A tyrosine sits in a loop of the target, a bacterial GIY-YIG domain-containing protein, offering both a ring to pack against and a hydroxyl for hydrogen bonding. Around it lie other loops and helices that mix nonpolar and charged side chains.

The target sequence is: MAAEAAPVAAKGARRPREKRHHHHVYVVELADQVWNEPRFRKANPDYRLGMPFVYVGMTGLDPDLRFDKHKAGIQANRFVFDYGLRLLPRLYEVYNPMPYEAAREMEVELAIGLREAGYGVWQA

Our binder is an antibody Fv, which starts as: VH: QVQLQQSGPRLVRPSQTLSLTCAISGDSVSSSESAWSWIRQSPSRGLEWLGRTFYNSQWDNDYAVSVKSRITVNPDTSRNQFTLQLNSVTPEDTALYYCARAGDYILAYLGLFDYWGQGTLVTVSS VL: QSALTQPASVSGSPGQSITISCTGTSSGVSRIFIVSWYQQHPDKAPKVLLYELKPASSGVSSRFSGSKSGNTASLTISGLQAEDQADYHCSSVTKKSPFVFGGGTKLTVL

In silico complex, binder last:
Amino acid sequence: MAAEAAPVAAKGARRPREKRHHHHVYVVELADQVWNEPRFRKANPDYRLGMPFVYVGMTGLDPDLRFDKHKAGIQANRFVFDYGLRLLPRLYEVYNPMPYEAAREMEVELAIGLREAGYGVWQA
Amino acid sequence: QVQLQQSGPRLVRPSQTLSLTCAISGDSVSSSESAWSWIRQSPSRGLEWLGRTFYNSQWDNDYAVSVKSRITVNPDTSRNQFTLQLNSVTPEDTALYYCARAGDYILAYLGLFDYWGQGTLVTVSS
Amino acid sequence: QSALTQPASVSGSPGQSITISCTGTSSGVSRIFIVSWYQQHPDKAPKVLLYELKPASSGVSSRFSGSKSGNTASLTISGLQAEDQADYHCSSVTKKSPFVFGGGTKLTVL
């Protein structure tokens, strides 16, 4: 079956976008070795020892496809490429799909909420 | 199949320590995929989460702000159980006490109390 | 006073659908507002129904469904049956303590 793709608004036509729910937030479990990365540690001053490590992202693609692209090195985030283990759909599937601006906001909210719970987080 | 069996005294005098035990079968208290909580229920406050213990690389605890100064939750790996100790009790601590598992790996830290003990009604009275 | 507010009671007739709300304060609940729902029959321990709007296990009837918008989550019970008469509790992650429960909702099947 062809993947459902959102229609692209015609270039130059500034009609209000339909409330297309085509964007997705997603969360990837990262291997514990990501904590060896200084930039990751600097981004997580409140990390609670022993808590999981995750990457929070947003995409116009199906999260499974986006994760596959990360692992293949295609437009990949380096932490997901190097340390990505699997998607964690229970943390995000309830929010999807949504409009672009909502997905952007949810990406931020999800990352902040997981950090508040003591997780180590990298946000796209 | 996970089962939680509670035990402990049902009557405690004011100022004493309330102690309850939750025995686990079908899972391990040291499982890194689960967290182990105490939750109580009273008519005036409904369900109230009190605290938990869990193992992920090391043992750790979380306690509700309302009881943090008086509560301890401890695992006992040799008996595969965990305990509640609540110090300096008052009649306001009278409640139906439950132990509960939060499972499903990463979700264990974000709730999902999927198995509960049978409940122990503890009365605090002089 | 819980950070999660539920109606004290709701009622419905067999076959109807009913909805129970659970509203969190922005200061009391986590930004991600992860919600779980529990059913409790008299003299029984709570039983988990939903986690993040989805059945917590394959044994949960498809008649139970969840939704949320902003800081309000809803449990909907379709095709109401006599055995659905119970108390219903919502729970969420909080900013100051890991978890809070709503005050509970007593569902009466008429």
């Amino acid at each position: 079956m062809a993947a459902e793709a959102a229609p692209v608004a015609a270039k130059g036509a500034r009609r209000p976008r339909e409330k297309r729910h085509h964007h997705h937030v997603y969360v990837v479990e990262l291997a514990d070795q990501v904590w060896n990365e200084p930039r990751f540690r600097k981004a997580n001053p409140d990390y609670r020892l022993g808590m999981p490590f995750v990457y929070v992202g947003m995409t116009g693609l199906d999260p499974d496809l986006r994760f596959d692209k990360h692992k293949a090195g295609i437009q990949a985030n380096r932490f997901v490429f190097d340390y990505g283990l699997r998607l964690l759909p229970r943390l995000y599937e309830v929010y999807n799909p949504m409009p672009y601006e909502a997905a952007r906001e949810m990406e931020v909210e999800l990352a902040i909420g997981l950090r508040e719970a003591g997780y180590g987080v990298w946000q796209a | 199949q996970v089962q939680l069996q509670q035990s402990g005294p049902r009557l405690v005098r004011p100022s004493q320590t309330l102690s309850l035990t939750c025995a686990i079968s079908g899972d391990s208290v040291s499982s890194s995929e689960s967290a182990w909580s105490w939750i109580r229920q009273s008519p005036s406050r409904g369900l109230e989460w009190l605290g938990r213990t869990f193992y992920n690389s090391q043992w750790d605890n979380d306690y509700a702000v309302s009881v943090k100064s008086r509560i301890t939750v401890n695992p006992d790996t040799s008996r595969n159980q965990f305990t509640l100790q609540l110090n300096s009790v008052t009649p306001e601590d009278t409640a139906l006490y439950y132990c509960a598992r939060a499972g499903d790996y990463i979700l264990a830290y974000l709730g999902l109390f999927d198995y509960w003990g049978q409940g122990t009604l503890v009365t605090v009275s002089s | 006073q819980s950070a999660l507010t539920q109606p004290a009671s709701v009622s419905g007739s067999p076959g109807q659908s009913i909805t129970i709300s659970c509203t969190g304060t922005s200061s009391g609940v986590s930004r991600i507002f992860i919600v779980s729902w529990y059913q409790q029959h008299p003299d029984k321990a709570p039983k988990v129904l939903l986690y993040e709007l989805k059945p917590a296990s394959s044994g949960v009837s498809s008649r139970f469904s969840g939704s949320k918008s902003g800081n309000t989550a809803s449990l909907t019970i379709s095709g109401l049956q006599a055995e659905d008469q119970a108390d219903y509790h919502c729970s969420s992650v909080t900013k100051k303590s890991p978890f809070v429960f709503g005050g509970g909702t007593k569902l009466t099947v008429l």

Every structure and binding outcome we discuss comes from computational prediction, and none is measured. HC and LC mark the binder's heavy and light chains, each numbered sequentially, and residues without a chain label belong to the target. That tyrosine is Tyr119. Each mutant is made from the current lead and compared with it, beginning with the starting design.

May I ask whether HC Y109I is bad news for binding?

Prediction: Yes, it's bad news. HC Tyr109, in CDR-H3, rests against the target's Met51, Pro52 and Tyr119, whereas the isoleucine mutant cannot be placed reliably on the target. A broad ring can probably span these residues in a way that a shorter, branched side chain cannot. We keep tyrosine.

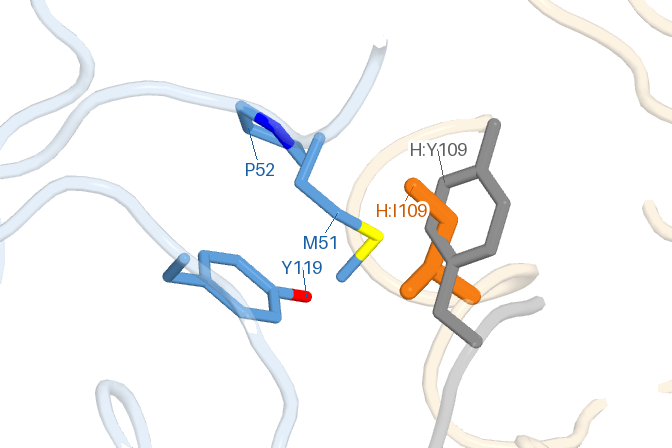
HC Y109I is shown with the old side chain in gray, the new one in orange, and target Met51, Pro52 and Tyr119 in blue. Throughout, dashed lines are the polar contacts of just the one model drawn; some don't hold up in repeat predictions, and the text doesn't count them.

Hypothetically, would HC I106L make this antibody worse at binding or better?

Prediction: Worse. HC Ile106 fits among the target's Glu29, Pro52, Leu88 and Tyr119, and its backbone hydrogen-bonds to Tyr119. With leucine, no dependable complex emerges. The two side chains have the same size and similar greasiness, so shape or backbone preference is the likely difference. Leucine is set aside.

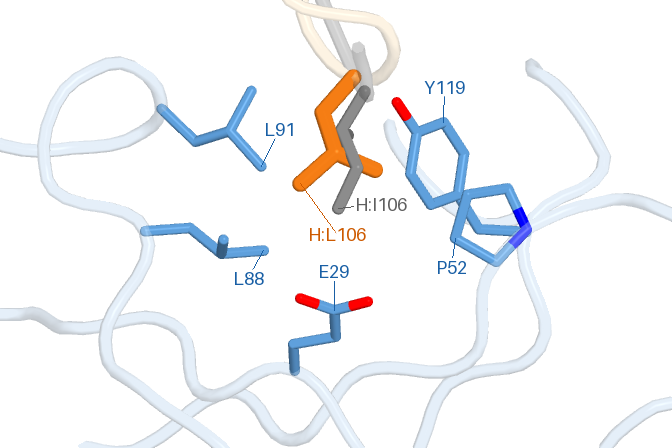
HC I106L is shown with target Glu29, Pro52, Leu88, Leu91 and Tyr119.

What verdict describes the binding consequence of HC L110F?

Prediction: Decline. HC Leu110 leans on the target's Tyr119, and with phenylalanine the binding arrangement becomes uncertain. You might expect two aromatic rings to pair well, but a larger, rigid ring may not fit the space that leucine fills. The current lead stands.

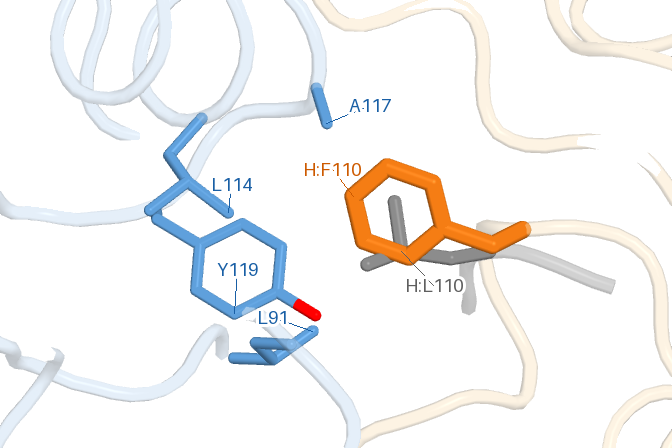
HC L110F is shown with target Leu91, Leu114, Ala117 and Tyr119.

In the computational model, does HC L110I tighten or loosen the complex?

Prediction: It loosens the complex. We again give up leucine's contact with Tyr119 and get no trustworthy structure in return. Isoleucine adds no bulk, but it branches nearer the backbone, which suggests that this position is sensitive to shape. Leucine stays.

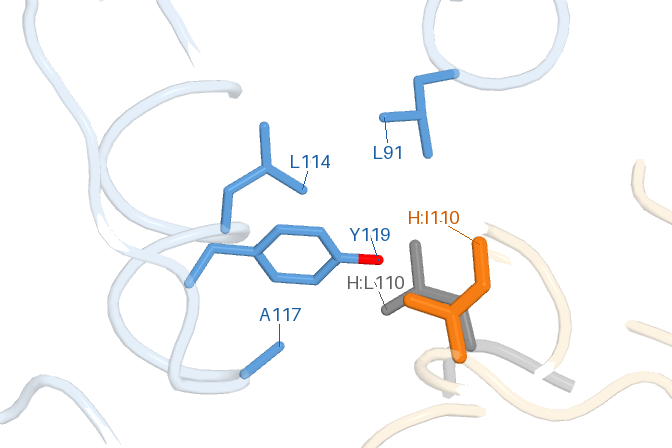
HC L110I appears beside target Leu91, Leu114, Ala117 and Tyr119.

Does LC R31E disrupt the antibody's association with the target?

Prediction: Yes, association is severely disrupted. LC Arg31, in CDR-L1, lies against Glu109 and Ile112 on a target helix and forms a salt bridge with Glu109. The mutant has no well-defined binding position. Glutamate would bring a negative charge toward an acidic surface, so repulsion is a plausible cause. We keep arginine.

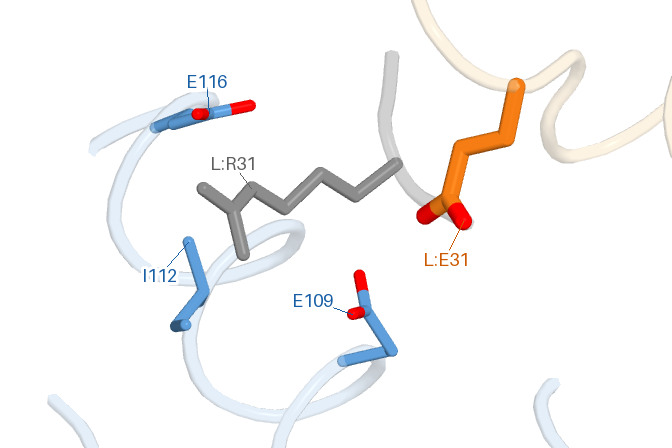
The LC R31E mutant is laid onto the earlier design's pose, with target Glu109, Ile112 and Glu116.

What is the net effect on binding when the current lead takes on HC D60Y?

Prediction: A large net gain. HC Asp60, in CDR-H2, forms a salt bridge with the target's Arg48, while tyrosine lies against Leu49 and Gly50 in the same loop. Elsewhere, HC Phe54 meets Gly50, LC Val93 meets Ala117, and LC Arg31 gains a backbone hydrogen bond with Glu116. HC Gln58 lets go of Leu49, and HC Asn61 of Arg48.

An exposed salt bridge is often worth little, and a neutral residue may let this loop settle against the antibody without the cost of stripping water from a charge. This mutant becomes the current lead.

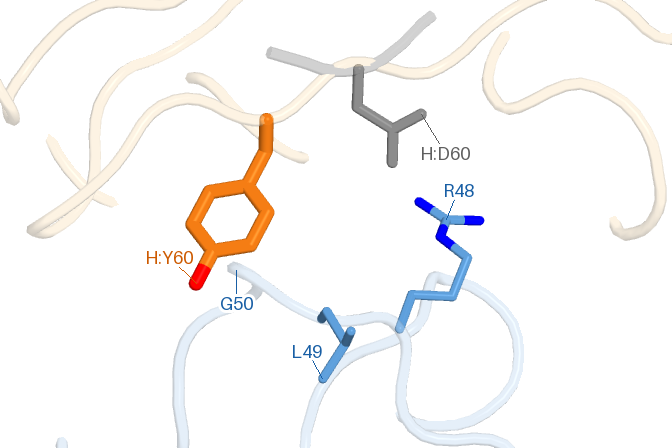
HC D60Y is shown with target Arg48, Leu49 and Gly50.

Would you say that LC P98Y is bad news for binding?

Prediction: No, neither good nor bad. Proline and tyrosine at this CDR-L3 position both only graze the target's Arg48. Neighbouring LC Ser97 gains a hydrogen bond to the backbone of Ala117, with no evident benefit. The position seems too peripheral for the ring to matter, and proline stays.

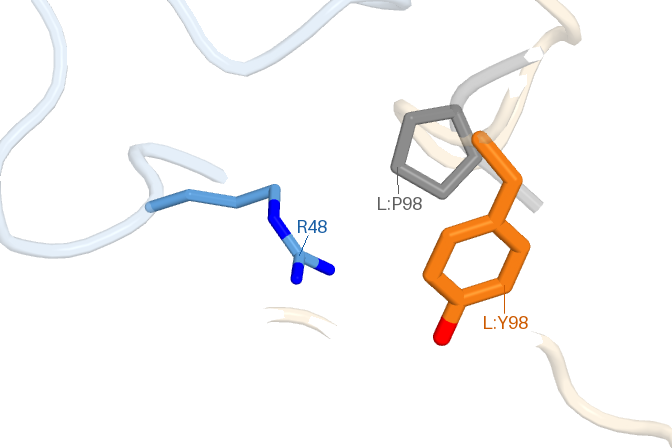
LC P98Y appears beside target Arg48.

Suppose we make HC Y60P: would binding be worse or better?

Prediction: Worse. Proline hardly reaches Leu49 and Gly50, where tyrosine rests. HC Gln58 returns to Leu49, but HC Asn56 loses its hydrogen bond to the Gly50 backbone, LC Val93 leaves Ala117, and LC Lys95 stops packing against Glu116. Proline restricts the backbone and has no amide hydrogen, so it may distort this stretch of CDR-H2. We keep tyrosine.

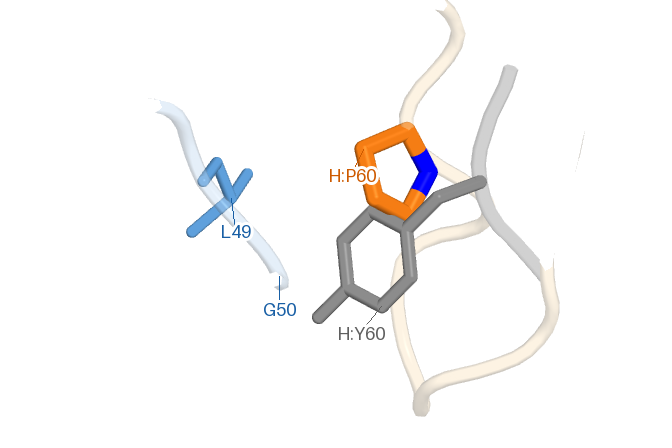
HC Y60P is shown with target Leu49 and Gly50.

Can you give the binding consequence of LC I34F?

Prediction: Improvement. LC Ile34 makes no lasting contact with the target, whereas phenylalanine reaches Leu110, Gly113 and Leu114 on the target helix. Glycine has no side chain, so it probably leaves a shallow hollow that suits a flat ring.

The antibody also shifts. HC Phe54 gains contact with Met51, HC Leu110 with Leu114, and LC Phe33 with Ile112. Meanwhile LC Arg31 loses its packing against Glu109 and its backbone bond with Glu116, and LC Ile32 leaves the target's Leu110. The predicted gain may reflect both the ring and this resettling. The mutation joins HC D60Y in the current lead.

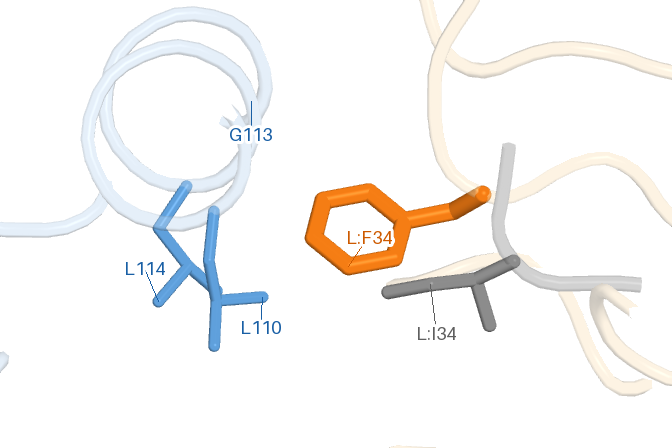
LC I34F is shown with target Leu110, Gly113 and Leu114.

Does LC S30K tighten or loosen the modelled complex?

Prediction: Neither; binding is about the same. Serine has no steady partner on the target, and lysine finds none either. A positive charge in CDR-L1 might seem a good match for the acidic helix, but it apparently does little from this position. Serine stays.

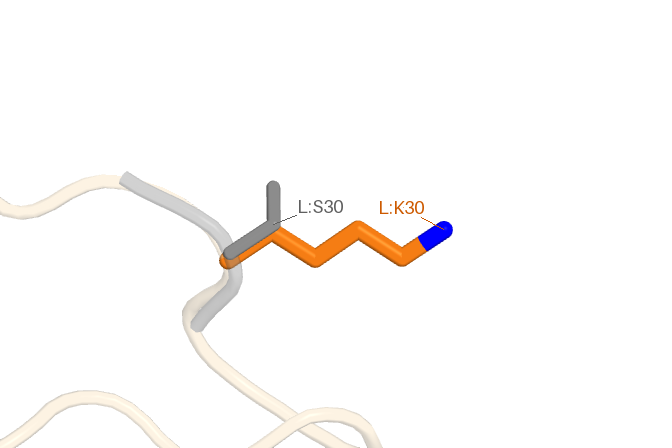
LC S30K is shown with no target residue close enough to be drawn.

Does HC Y60N disrupt association with the target?

Prediction: No, association is essentially unaffected. Asparagine only brushes Leu49 and Gly50, so tyrosine's packing there appears dispensable in this lead. Asparagine is also a close neutral counterpart of aspartate. The earlier predicted gain may therefore owe more to removing the charge than to adding the ring, with proline suffering for its backbone. We carry on with tyrosine.

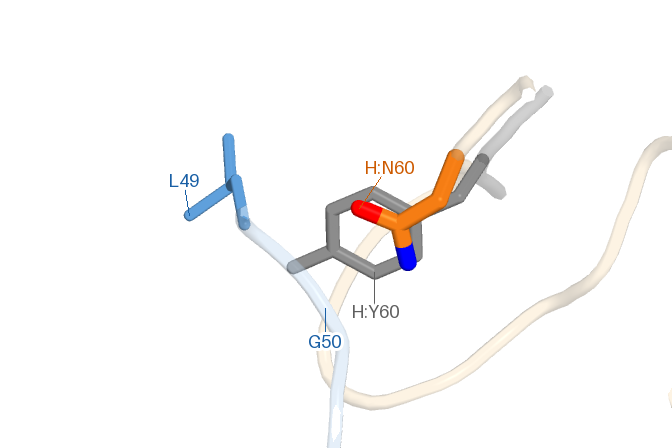
HC Y60N appears beside target Leu49 and Gly50.

What is the net effect on binding of adding HC I106P to the current lead?

Prediction: A net gain. In this lead, HC Ile106 touches Pro52, Leu88, Leu91 and Tyr119. Proline retains the packing against both leucines and the backbone hydrogen bond to Tyr119, while HC Tyr105 takes up Pro52. HC Asp104 loses contact with Arg90, and HC Leu107 with Leu91.

The contacts alone do not explain the gain. Proline may hold CDR-H3 in a shape suited to binding, something the more flexible leucine would not do. This mutant becomes the current lead.

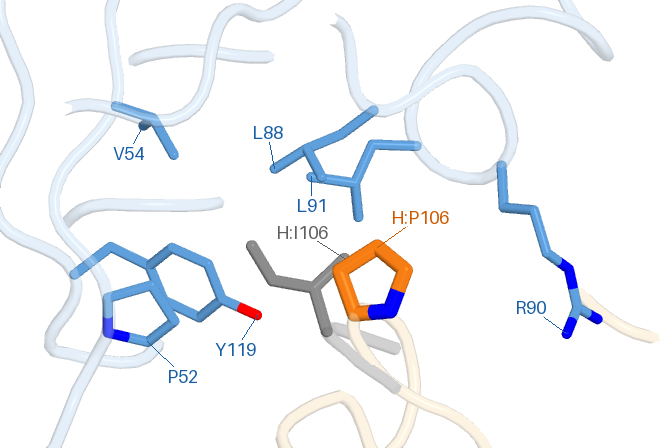
HC I106P is shown with target Pro52, Val54, Leu88, Arg90, Leu91 and Tyr119.

If you don't mind my asking, is LC R31A bad news for binding?

Prediction: No, neither good nor bad. Alanine gives up arginine's salt bridge with Glu109 and its contact with Ile112, and forms nothing stable in their place. Compare this with glutamate, remembering that the lead has changed since then. Avoiding a negative charge here seems to matter more than supplying a positive one. Arginine stays.

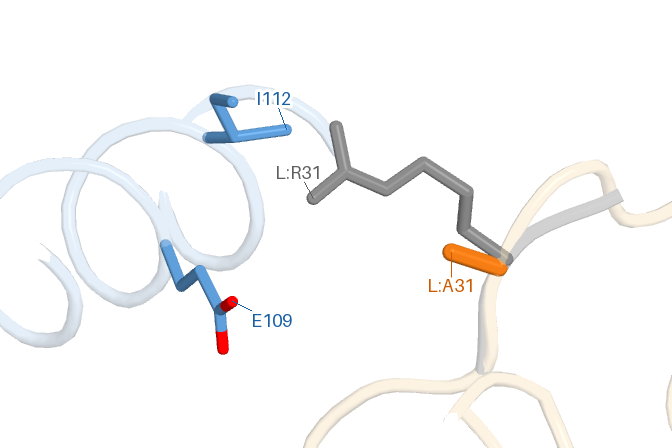
LC R31A appears beside target Glu109 and Ile112.

Hypothetically, would HC L110W leave us with a worse binder or a better one?

Prediction: Far worse. HC Leu110 now sits against Leu114 and Tyr119. Tryptophan touches Leu91, Leu114 and Ala117, and trades packing on Tyr119 for a hydrogen bond to it. LC Glu52 gains packing against Tyr95 and LC Pro98 against Arg48, while HC Phe54 loses Met51.

These added contacts would hardly lead you to expect a loss. Taken with phenylalanine and isoleucine, the result suggests a space fitted to leucine, which a bulky double ring enters only with strain. We keep leucine.

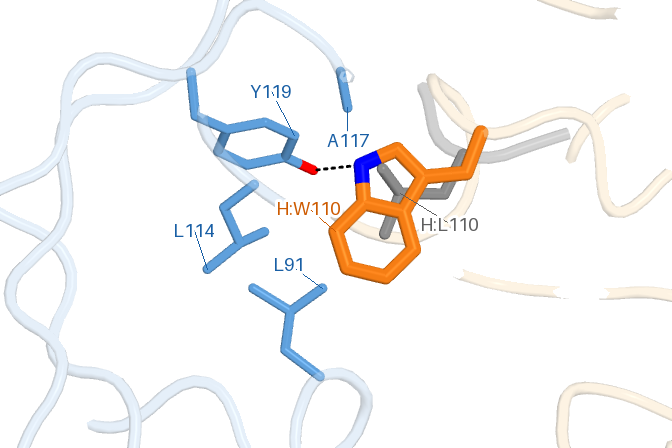
HC L110W is shown with target Leu91, Leu114, Ala117 and Tyr119.

What does HC L107Y mean for binding?

Prediction: Decline. HC Leu107 lies along the target's Arg90, and tyrosine extends to Leu88 and Leu91 as well. Its neighbours rearrange: HC Pro106 exchanges Leu91 for Glu29 and Pro52, and HC Tyr105 loses its hydrogen bond and packing with Glu29 while gaining a backbone hydrogen bond with Arg86. The larger ring may win its contacts by pushing the loop out of a better fit. Leucine stays.

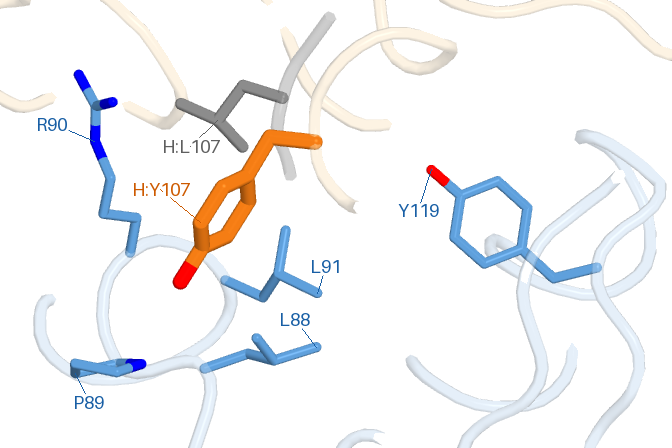
HC L107Y is shown with target Leu88, Pro89, Arg90, Leu91 and Tyr119.

The best design overall carries HC D60Y, HC I106P and LC I34F. It is predicted to bind far better than the start, with a confidently modelled interface.

Its sequence is: VH: QVQLQQSGPRLVRPSQTLSLTCAISGDSVSSSESAWSWIRQSPSRGLEWLGRTFYNSQWYNDYAVSVKSRITVNPDTSRNQFTLQLNSVTPEDTALYYCARAGDYPLAYLGLFDYWGQGTLVTVSS VL: QSALTQPASVSGSPGQSITISCTGTSSGVSRIFFVSWYQQHPDKAPKVLLYELKPASSGVSSRFSGSKSGNTASLTISGLQAEDQADYHCSSVTKKSPFVFGGGTKLTVL

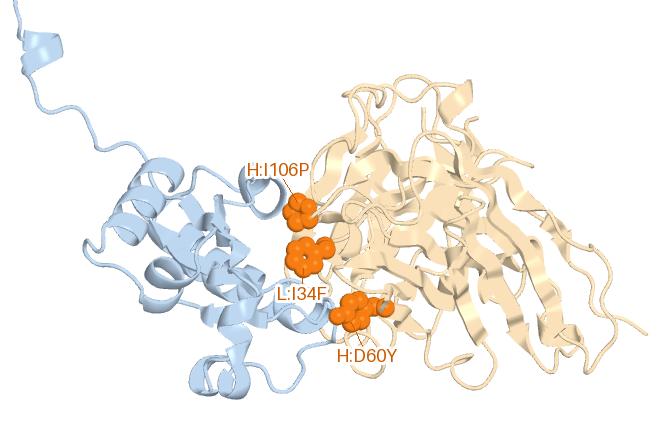
The whole final complex shows the target in pale blue and the binder in pale orange, with side chains that differ from the start as orange spheres.

So what does this target want from a binder? Around Tyr119, the predictions favor a closely fitted, largely nonpolar CDR-H3: proline at HC 106 with its backbone bond to Tyr119, tyrosine at HC 109, and leucines at HC 107 and HC 110. On either side, they favor an aromatic ring at LC 34 over Gly113, and a neutral residue such as tyrosine or asparagine at HC 60 beside Leu49 and Gly50.

The predictions argue against negative charge at LC 31 or HC 60, proline at HC 60, rings at HC 107 or HC 110, and treating leucine and isoleucine as interchangeable in CDR-H3. In these models, a side chain that fits counts for more than one that simply touches more of the target.